User: What surface does this nanobody cover on its target, a fucose-specific lectin from Fusarium?

The target sequence is MTCTTSTPKDIASVQIDGKTYVFFVNKQDRLCYVHKTNDASLGDFSPKQIQLRSTKSDVKKPVQVKPGSQQIAAVAWVPKDKDGNPEKDQCQKNKWQIRVYSIGDENGRGYLQEACFGDDTKGDWTQGFLGSPDQKKEGHRRYVDDGSSLAAIGSRYQNLQVFVSGRGQNGLPKIEVHSYKDDHPDTWVNESIQEPLFTA

The starting nanobody is DVQLVESGGGVVQPGGSLRLSCVASGYILSTYTMGWYRQAPGKEREKVAHITIDGNTYYADSAKGRFTISRDESKNTVYLQMNSLRPEDTAAYYCRALRPGEDEEYWGQGTLVTVSS

Modelled complex:
């Protein structure tokens, strides 16, 4: 599976579970990655496409990115227990999570989408709620402007934020903040960093 | 694979109490946000309460002060203690497991609660 024939216009990276992951969009507008162990000065990593598993479908599907919208953000964390210690799996290894955000295509309109990976996904990437078919059915897509930039932060399952640059209805710059929080387990919530930020 | 089985429903008089149980199998309970939902005849399913993997609890306005969600990880079970029951609490109650922030969810088959004299 070919993941590149051109220079990617954006990349994102995380380090987790002793590995470094680098994400990019290929010529076919598919979300891809390479990874290596952190201790390896000699990496031979073939690029892979992210293929999403979902409980709503028995067929894995690629992450289709809107043509021309190669923006990526990624975050990784180690879940903590109530005492603040790293949570462990059944093999007494630290649990770990990765989230990758990109821009999907809905008939030429860009929207935020989310791919999930972790110790608990058993080698599969899973569909995040952000950008899912259920999010579309609920009318809760998070649309983004062409040429936007992405950033993400996250420290635990219910403390994730995705920041998106764009233009407001008044033509002035804005930053939207999309947050996943404890009290809204079924959705992401939105707030904006308004024009005072960009007019000062 | 992942299954949720509710129990504890029944017929109770107004002002009475019931405790619903949801036994989970096929996964570790602490990796899912667990919730109770209900659906009265002719109405849409609505959230009653949920408990996060960190143990934080959240309630619908109609349940606050009367219902308590809890879990016992040793029994892989989530509870809904319902006190001061009213006829409008009559519904099928469903347990839900949701992987936080993901499109992965599971539902139980439901347990009936009828509040009538």
């Amino acid at each position: 599976m070919t993941c590149t024939t051109s220079t990617p216009k954006d990349i994102a990276s995380v380090q987790i579970d002793g590995k470094t992951y680098v994400f990019f969009v290929n010529k076919q507008d598919r979300l891809c990655y390479v990874h290596k162990t952190n201790d390896a000065s000699l990496g031979d990593f073939s690029p892979k496409q992210i293929q999403l598993r979902s409980t709503k479908s028995d067929v894995k599907k690629p992450v289709q990115v809107k043509p021309g919208s190669q923006q990526i953000a990624a975050v990784a964390w180690v879940p903590k227990d109530k005492d603040g210690n790293p949570e462990k799996d059944q093999c007494q290894k630290n649990k770990w999570q990765i989230r990758v955000y990109s821009i999907g295509d809905e008939n030429g309109r860009g929207y935020l989408q989310e791919a999930c990976f972790g110790d608990d996904t058993k080698g599969d990437w899973t569909q995040g709620f952000l950008g899912s078919p259920d999010q579309k059915k609920e009318g809760h897509r998070r649309y983004v402007d062409d040429g936007s930039s992405l950033a993400a932060i996250g420290s635990r399952y219910q403390n994730l934020q995705v920041f998106v640059s764009g233009r407001g209805q008044n033509g002035l710059p804005k930053i939207e903040v999309h947050s996943y929080k404890d009290d809204h387990p079924d959705t992401w919530v939105n707030e904006s960093i308004q024009e005072p930020l960009f007019t000062a | 694979d992942v299954q949720l089985v509710e129990s504890g429903g029944g017929v109770v008089q107004p002002g009475g109490s019931l405790r619903l149980s949801c036994v989970a199998s096929g996964y570790i309970l602490s990796t899912y946000t667990m919730g109770w939902y209900r659906q009265a005849p002719g109405k849409e399913r609505e959230k009653v309460a949920h408990i996060t993997i960190d143990g934080n609890t959240y309630y619908a306005d109609s349940a606050k002060g009367r219902f308590t969600i809890s879990r016992d990880e040793s029994k892989n079970t989530v509870y809904l203690q319902m006190n001061s029951l009213r006829p409008e609490d009559t519904a099928a109650y469903y347990c839900r497991a949701l992987r936080p922030g993901e499109d992965e969810e599971y539902w139980g088959q439901g347990t009936l609660v009828t509040v009538s004299s």

Expert: The modelled site is mostly loops, with a few strand residues, and it mixes acidic, basic and aromatic side chains. None of these binders has been made or tested, so all structures and effects on binding are predictions. Numbering runs sequentially along each chain, with no antibody scheme. Each step edits the best design so far, called the template.

User: What does E105L in CDR3 do?

Expert: Predicted affinity is lower. The edit trades a negative charge for a hydrophobic side chain, but neither version docks reliably, so contacts offer no explanation. The starting design remains the template.

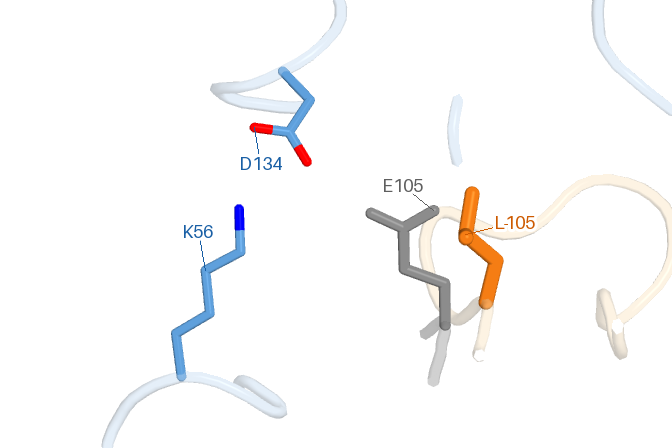
E105L near target Lys56 and Asp134, with the old side chain gray, the new one orange and target residues blue. Each close-up shows one of several predicted models, with close polar atoms joined by dashes; the text goes by what most predictions agree on, which may be fewer bonds.

User: And G101S, in the same loop?

Expert: This is predicted to boost binding, and it becomes the template. The nanobody now settles into a definite pose. Its Ser101 hydrogen-bonds to target Arg99, pairs backbone to backbone with target Phe129, and touches target Tyr180, with a backbone hydrogen bond there too. Serine probably helps by adding a small polar group and making the loop less flexible than glycine does.

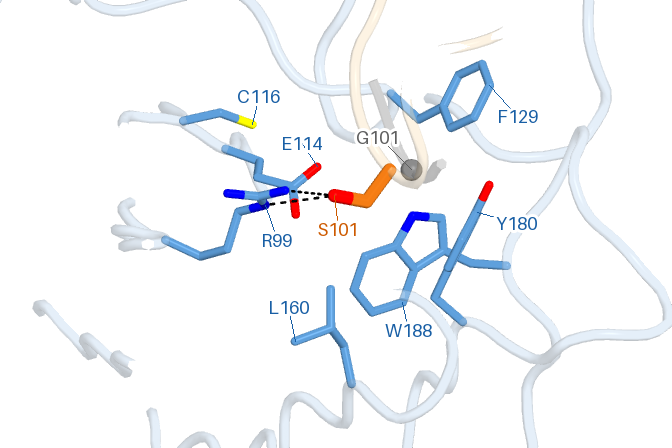
G101S among target Arg99, Phe129 and Tyr180.

User: What about L98K/S101R/Y106W, all in CDR3?

Expert: Predicted affinity is far lower, and the pose becomes uncertain. In the template, binder Leu98 rests on target Pro185, Ser101 makes its hydrogen bonds, and Tyr106 has no consistent contact. A long, positive arginine may fit poorly beside target Arg99, but any of the three edits could be responsible.

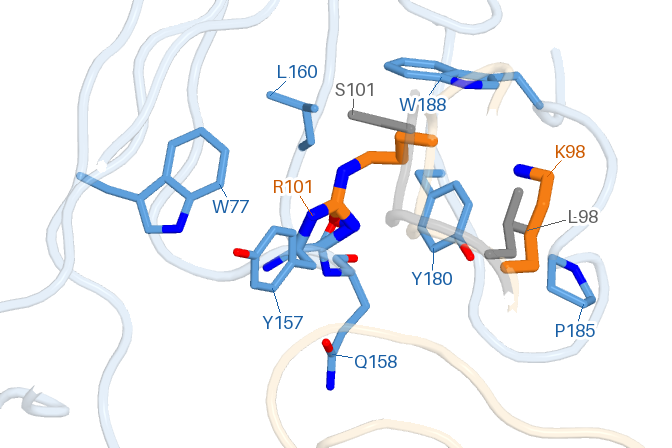
S101R and L98K with target Tyr157, Tyr180 and Pro185.

User: How does E102T in CDR3 fare?

Expert: It gives higher predicted affinity and is carried forward. Binder Glu102 has a salt bridge with target Arg99, a hydrogen bond to target Thr126 and contact with target Cys116. Threonine keeps only the Cys116 contact, so the contacts don't explain the gain. A salt bridge need not be a net benefit, since burying charges costs them their surrounding water.

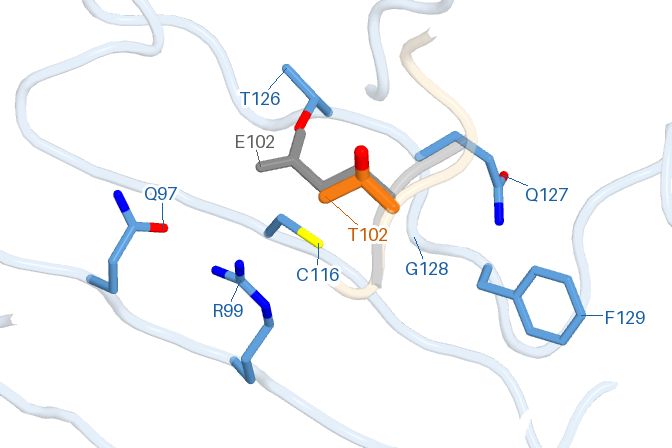
E102T beside target Arg99, Cys116 and Thr126.

User: Next is Y58M/R96K, in CDR2 and CDR3.

Expert: The pair is predicted to diminish binding and is dropped. Binder Tyr58 lies against target Asp182 and Asp183, whereas methionine reaches only Asp183. Lysine preserves binder Arg96's salt bridge with target Asp186. Binder Asn56 gains a hydrogen bond to target Asp182, and binder Glu105 a salt bridge with target Lys137. Losing the broad aromatic ring is a plausible cost, though it is not tested alone.

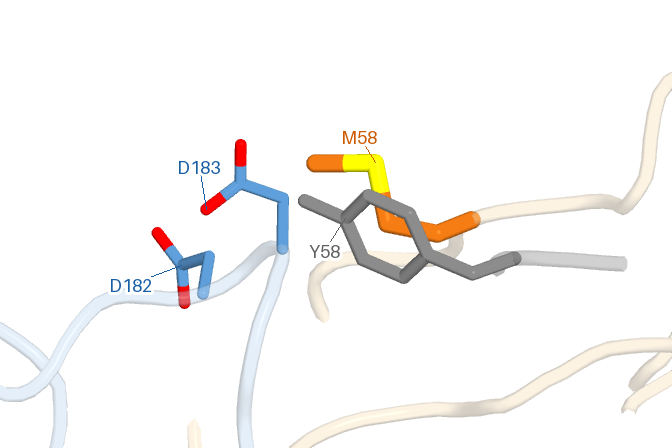
Y58M against target Asp182 and Asp183.

User: What happens with I53V/S101P?

Expert: Predicted affinity is much lower, with no dependable pose, so the template stands. Valine shortens the CDR2 side chain that leans on target Tyr157. Proline removes both the hydroxyl and the backbone NH of binder Ser101, which hydrogen-bonds to target Arg99 and Phe129. Either loss could matter.

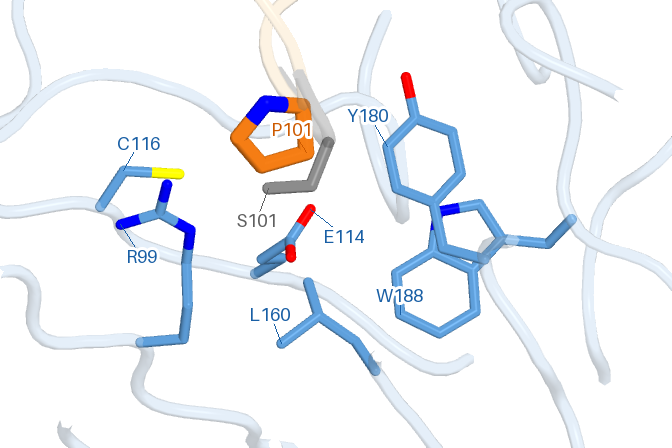
S101P near target Arg99 and Tyr180.

User: And D54E/S101Y?

Expert: These edits are predicted to diminish binding sharply, again leaving the docking unresolved. Binder Asp54 in CDR2 forms a salt bridge with target Arg156 and a hydrogen bond to target Gln158, while sitting near the like charge of target Asp182. Glutamate lengthens that reach, and tyrosine is much bulkier than Ser101. Crowding at binder position 101 is possible, but the edits cannot be separated.

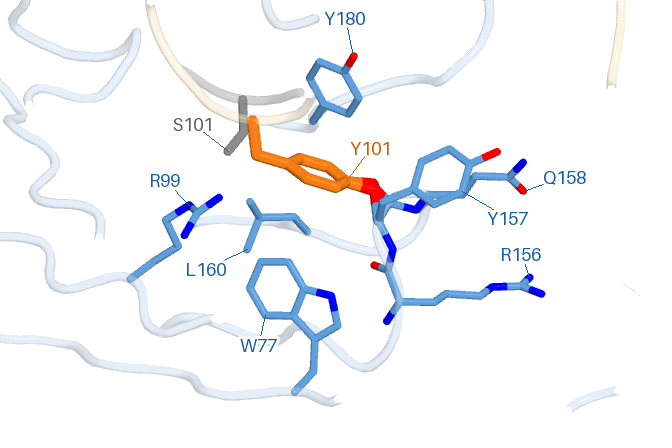
S101Y among target Arg99, Tyr157 and Tyr180.

User: What does E104Q do in CDR3?

Expert: It leaves predicted affinity lower. Binder Glu104 touches target Thr55, and glutamine keeps that contact while adding target Thr126. Since the shape is similar, the missing negative charge may be the cost, although no salt bridge accounts for it. Glutamate stays.

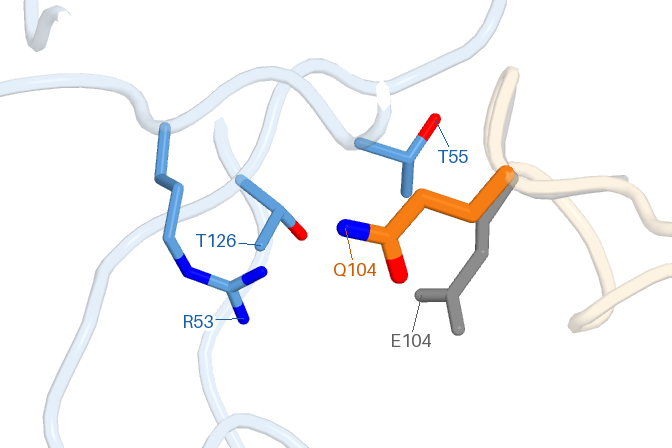
E104Q with target Arg53, Thr55 and Thr126.

User: How about Y58D/R96N?

Expert: Predicted affinity is far lower, and no reliable pose remains. Aspartate brings negative charge to where binder Tyr58 meets target Asp182 and Asp183, while neutral asparagine cannot replace Arg96's salt bridge with target Asp186. Both edits plausibly clash with the needs of this acidic loop.

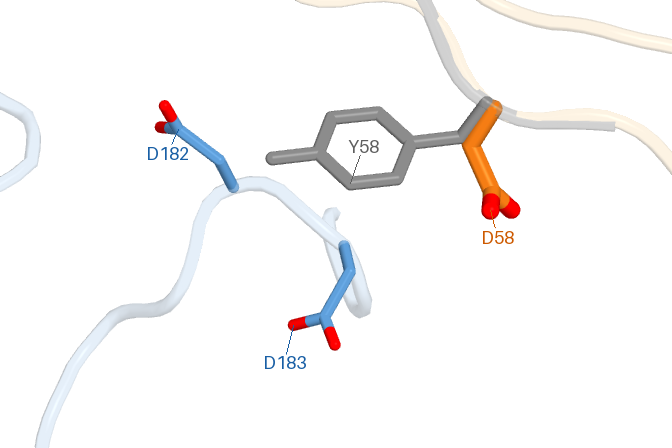
Y58D laid onto the template's pose, beside target Asp182 and Asp183.

User: What if the edit is E104L?

Expert: Leucine is predicted to diminish binding, even though it touches target Thr55 just as glutamate does. Both the polar and the hydrophobic replacement fall short, which suggests that the charge at binder position 104 is useful.

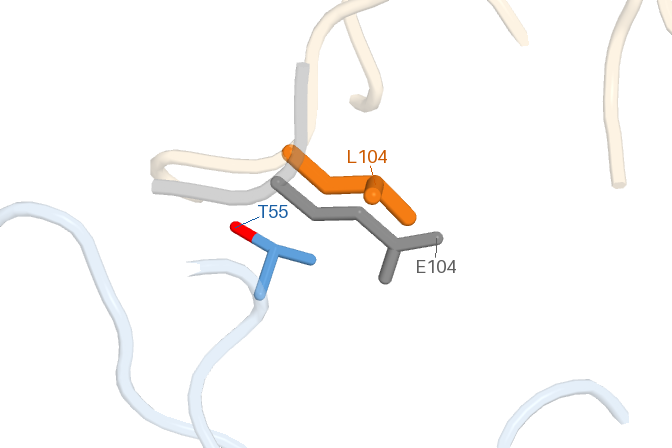
E104L next to target Thr55.

User: What about R99E, in the nanobody's CDR3?

Expert: Much lower predicted affinity follows, and the pose is no longer trustworthy. Binder Arg99 lies against target Asp120 and forms a salt bridge with it. Reversing the charge probably turns that attraction into repulsion, so arginine is kept.

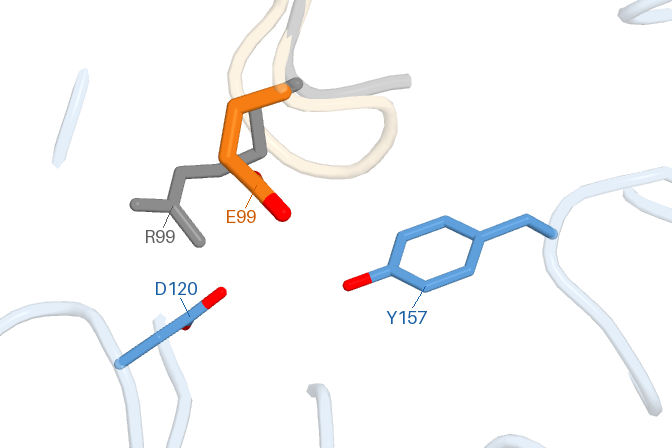
R99E laid onto the template's pose, near target Asp120 and Tyr157.

User: And P100K, next door?

Expert: This edit is predicted to diminish binding greatly, with no settled pose. Binder Pro100 nestles against target Tyr157 and Tyr180. Its compact ring suits aromatic surfaces and restrains the loop, and a flexible, charged lysine likely gives up both advantages.

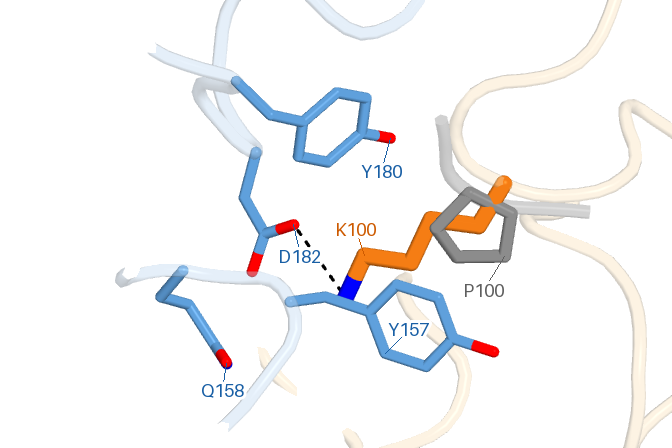
P100K by target Tyr157 and Tyr180.

User: What comes of L29F/T102P?

Expert: Predicted affinity is lower, and the template is unchanged. Binder position 29 in CDR1 has no lasting contact either way, and proline still touches target Cys116, but the pose moves. Binder Thr31 and Arg99 pick up target Tyr157, and binder Leu98 meets target Asp186. Meanwhile binder Arg99 stops packing against target Asp120, and Ser101 loses its backbone bond to target Phe129 and its packing on Tyr180. Proline may reshape CDR3, though the phenylalanine could also contribute.

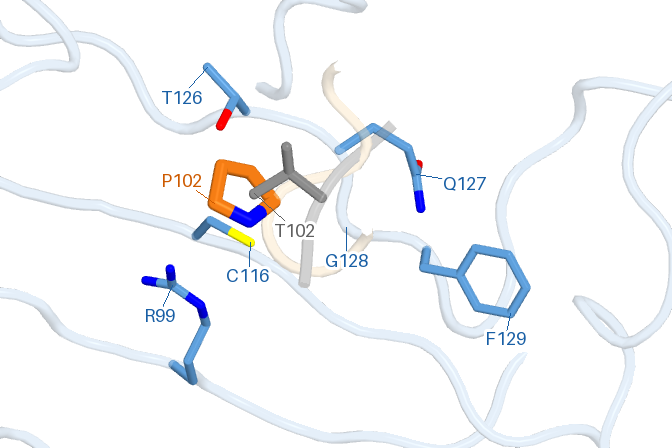
T102P with target Cys116, Thr126 and Phe129.

User: How does L98Y/T102H/D103G turn out?

Expert: The combination is predicted to diminish binding severely, and its placement is uncertain. It enlarges the CDR3 residues touching target Pro185 and Cys116. It also strips the side chain from binder Asp103, which hydrogen-bonds to target Ser54, pairs with the backbone of target Gln127, and touches Gln127 and Ser132. Glycine may loosen this stretch, but no single edit can be blamed.

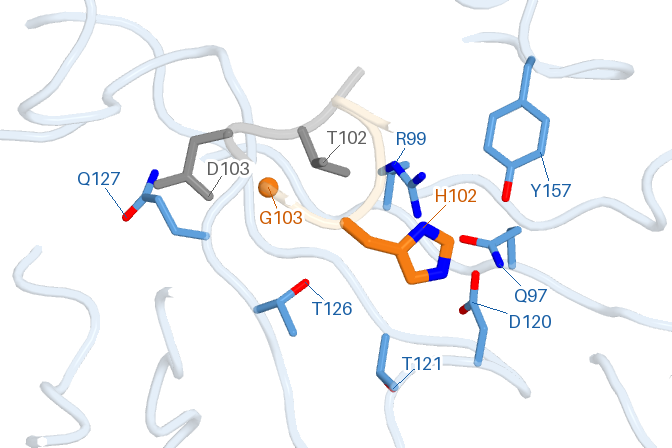
T102H and D103G laid onto the template's pose, near target Arg99, Thr126 and Gln127.

User: What does R99H do?

Expert: With histidine, predicted affinity is far lower. Shorter and mostly neutral, it only grazes target Asp120, where arginine makes a salt bridge. Binder Ser101 also loses its backbone bond to target Phe129 and its packing on Tyr180. Binder Thr33 and Asn56 gain hydrogen bonds to target Gln158 and Asp182, while binder Asp54 nears the like charge of target Glu87. Together with R99E, this points to a need for a long, positive side chain.

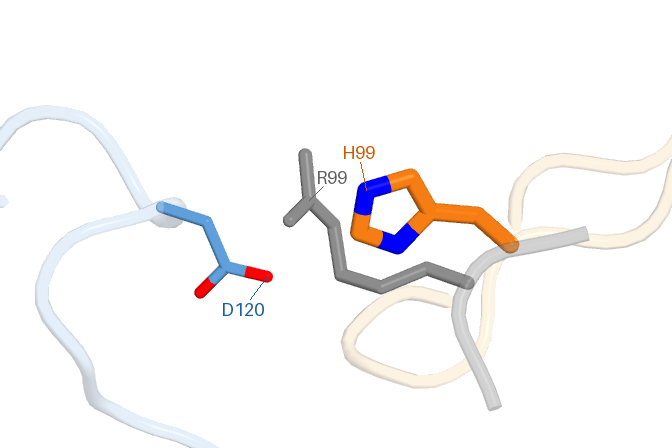
R99H facing target Asp120.

User: What about T31S/N56R, in CDR1 and CDR2?

Expert: Predicted affinity is higher, and both edits join the template. Binder Thr31 hydrogen-bonds to target Lys95, whereas serine touches target Asp120. Binder Asn56 only brushes target Asp182, but arginine lies against it, forms a salt bridge and hydrogen-bonds to target Gln158. Binder Asp103 gains a hydrogen bond to target Ser132, and binder Glu105 a salt bridge with target Lys137, whose positive charge now also sits near binder Arg96. Arginine suits the acidic loop, although its share of the gain is not isolated.

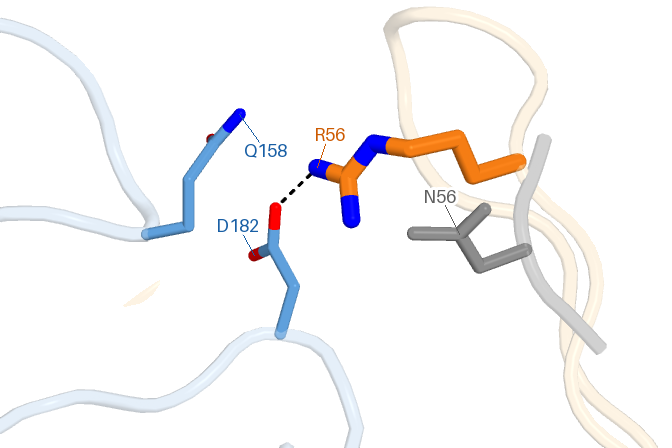
N56R with target Gln158 and Asp182.

User: And T33I/R96K/L98Y?

Expert: This set is predicted to boost binding and becomes the template. In CDR1, binder Thr33 scarcely reaches target Pro185, while the more hydrophobic isoleucine packs against target Gln158 and Tyr180. Lys96 keeps the salt bridge to target Asp186 without arginine's closeness to target Lys137. Tyr98 trades leucine's packing on target Pro185 for light contact with Phe129, Lys137, Tyr180 and Pro185.

Elsewhere, binder Lys47 and Thr52 meet target Pro185 and Gln158 respectively, and binder Asp54 gains a salt bridge with target Arg156. Binder Ser30 loses a hydrogen bond to target Lys95, and Pro100 loses its backbone bond to target Arg99 and its contact with Tyr157. Better packing and less repulsion may both help. R96K and L98Y each appear earlier in rejected sets, so a group's outcome is no verdict on each member.

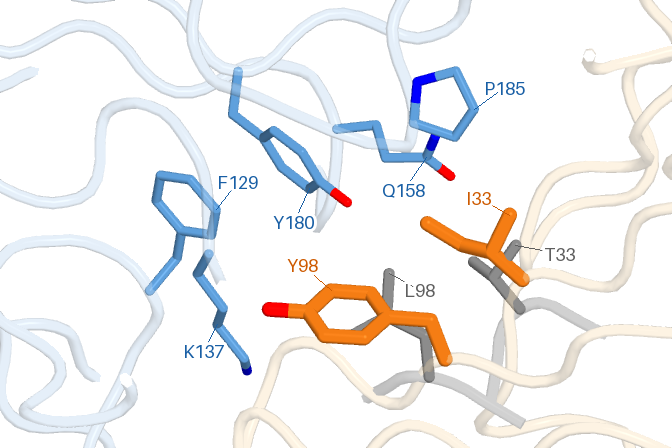
L98Y and T33I among target Phe129, Lys137, Gln158, Tyr180 and Pro185.

User: Which design is best overall, and what does this target want?

Expert: The best carries T31S/T33I/N56R/R96K/L98Y/G101S/E102T, with a confidently modelled interface and far higher predicted affinity than the start.

Its sequence is DVQLVESGGGVVQPGGSLRLSCVASGYILSSYIMGWYRQAPGKEREKVAHITIDGRTYYADSAKGRFTISRDESKNTVYLQMNSLRPEDTAAYYCKAYRPSTDEEYWGQGTLVTVSS

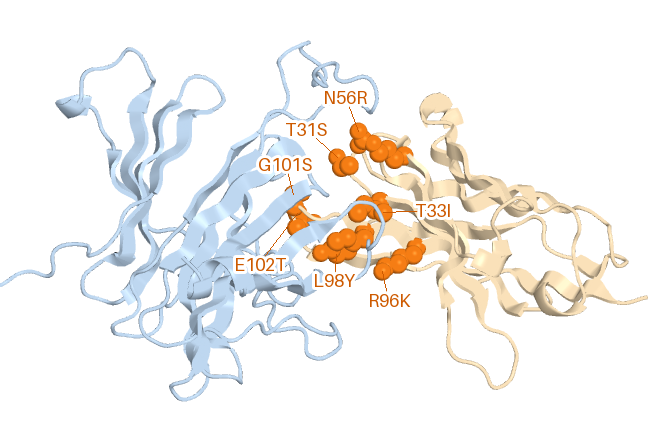
The final complex, with the target pale blue, the binder pale orange and side chains that differ from the start as orange spheres.

The predictions favor positive side chains facing the target's aspartates: binder Arg99 at Asp120, Arg56 at Asp182 and Lys96 at Asp186. Binder Tyr58 and His50, with framework Tyr37 and Lys47, also cover the target loop from Asp182 to Asp186. In the other direction, binder Asp54 and Asp103 pair with target Arg156 and Lys137, and glutamate is preferred at binder position 104.

They also favor compact hydrophobic residues on the target's tyrosines, with binder Pro100 and Ile33 on Tyr180 and Ile53 on Tyr157. Small polar residues suit binder positions 101 and 102. In the final model, Ser101 hydrogen-bonds to target Asp120 and Thr126, and Thr102 rests on Thr126.

The clearest things to avoid are removing the binder's positive charge at 99, putting lysine in place of Pro100, and neutralizing Glu104. Bulky residues or proline at 101 and 102, and negative charge at 58, also look unfavorable, though that evidence comes only from combined edits.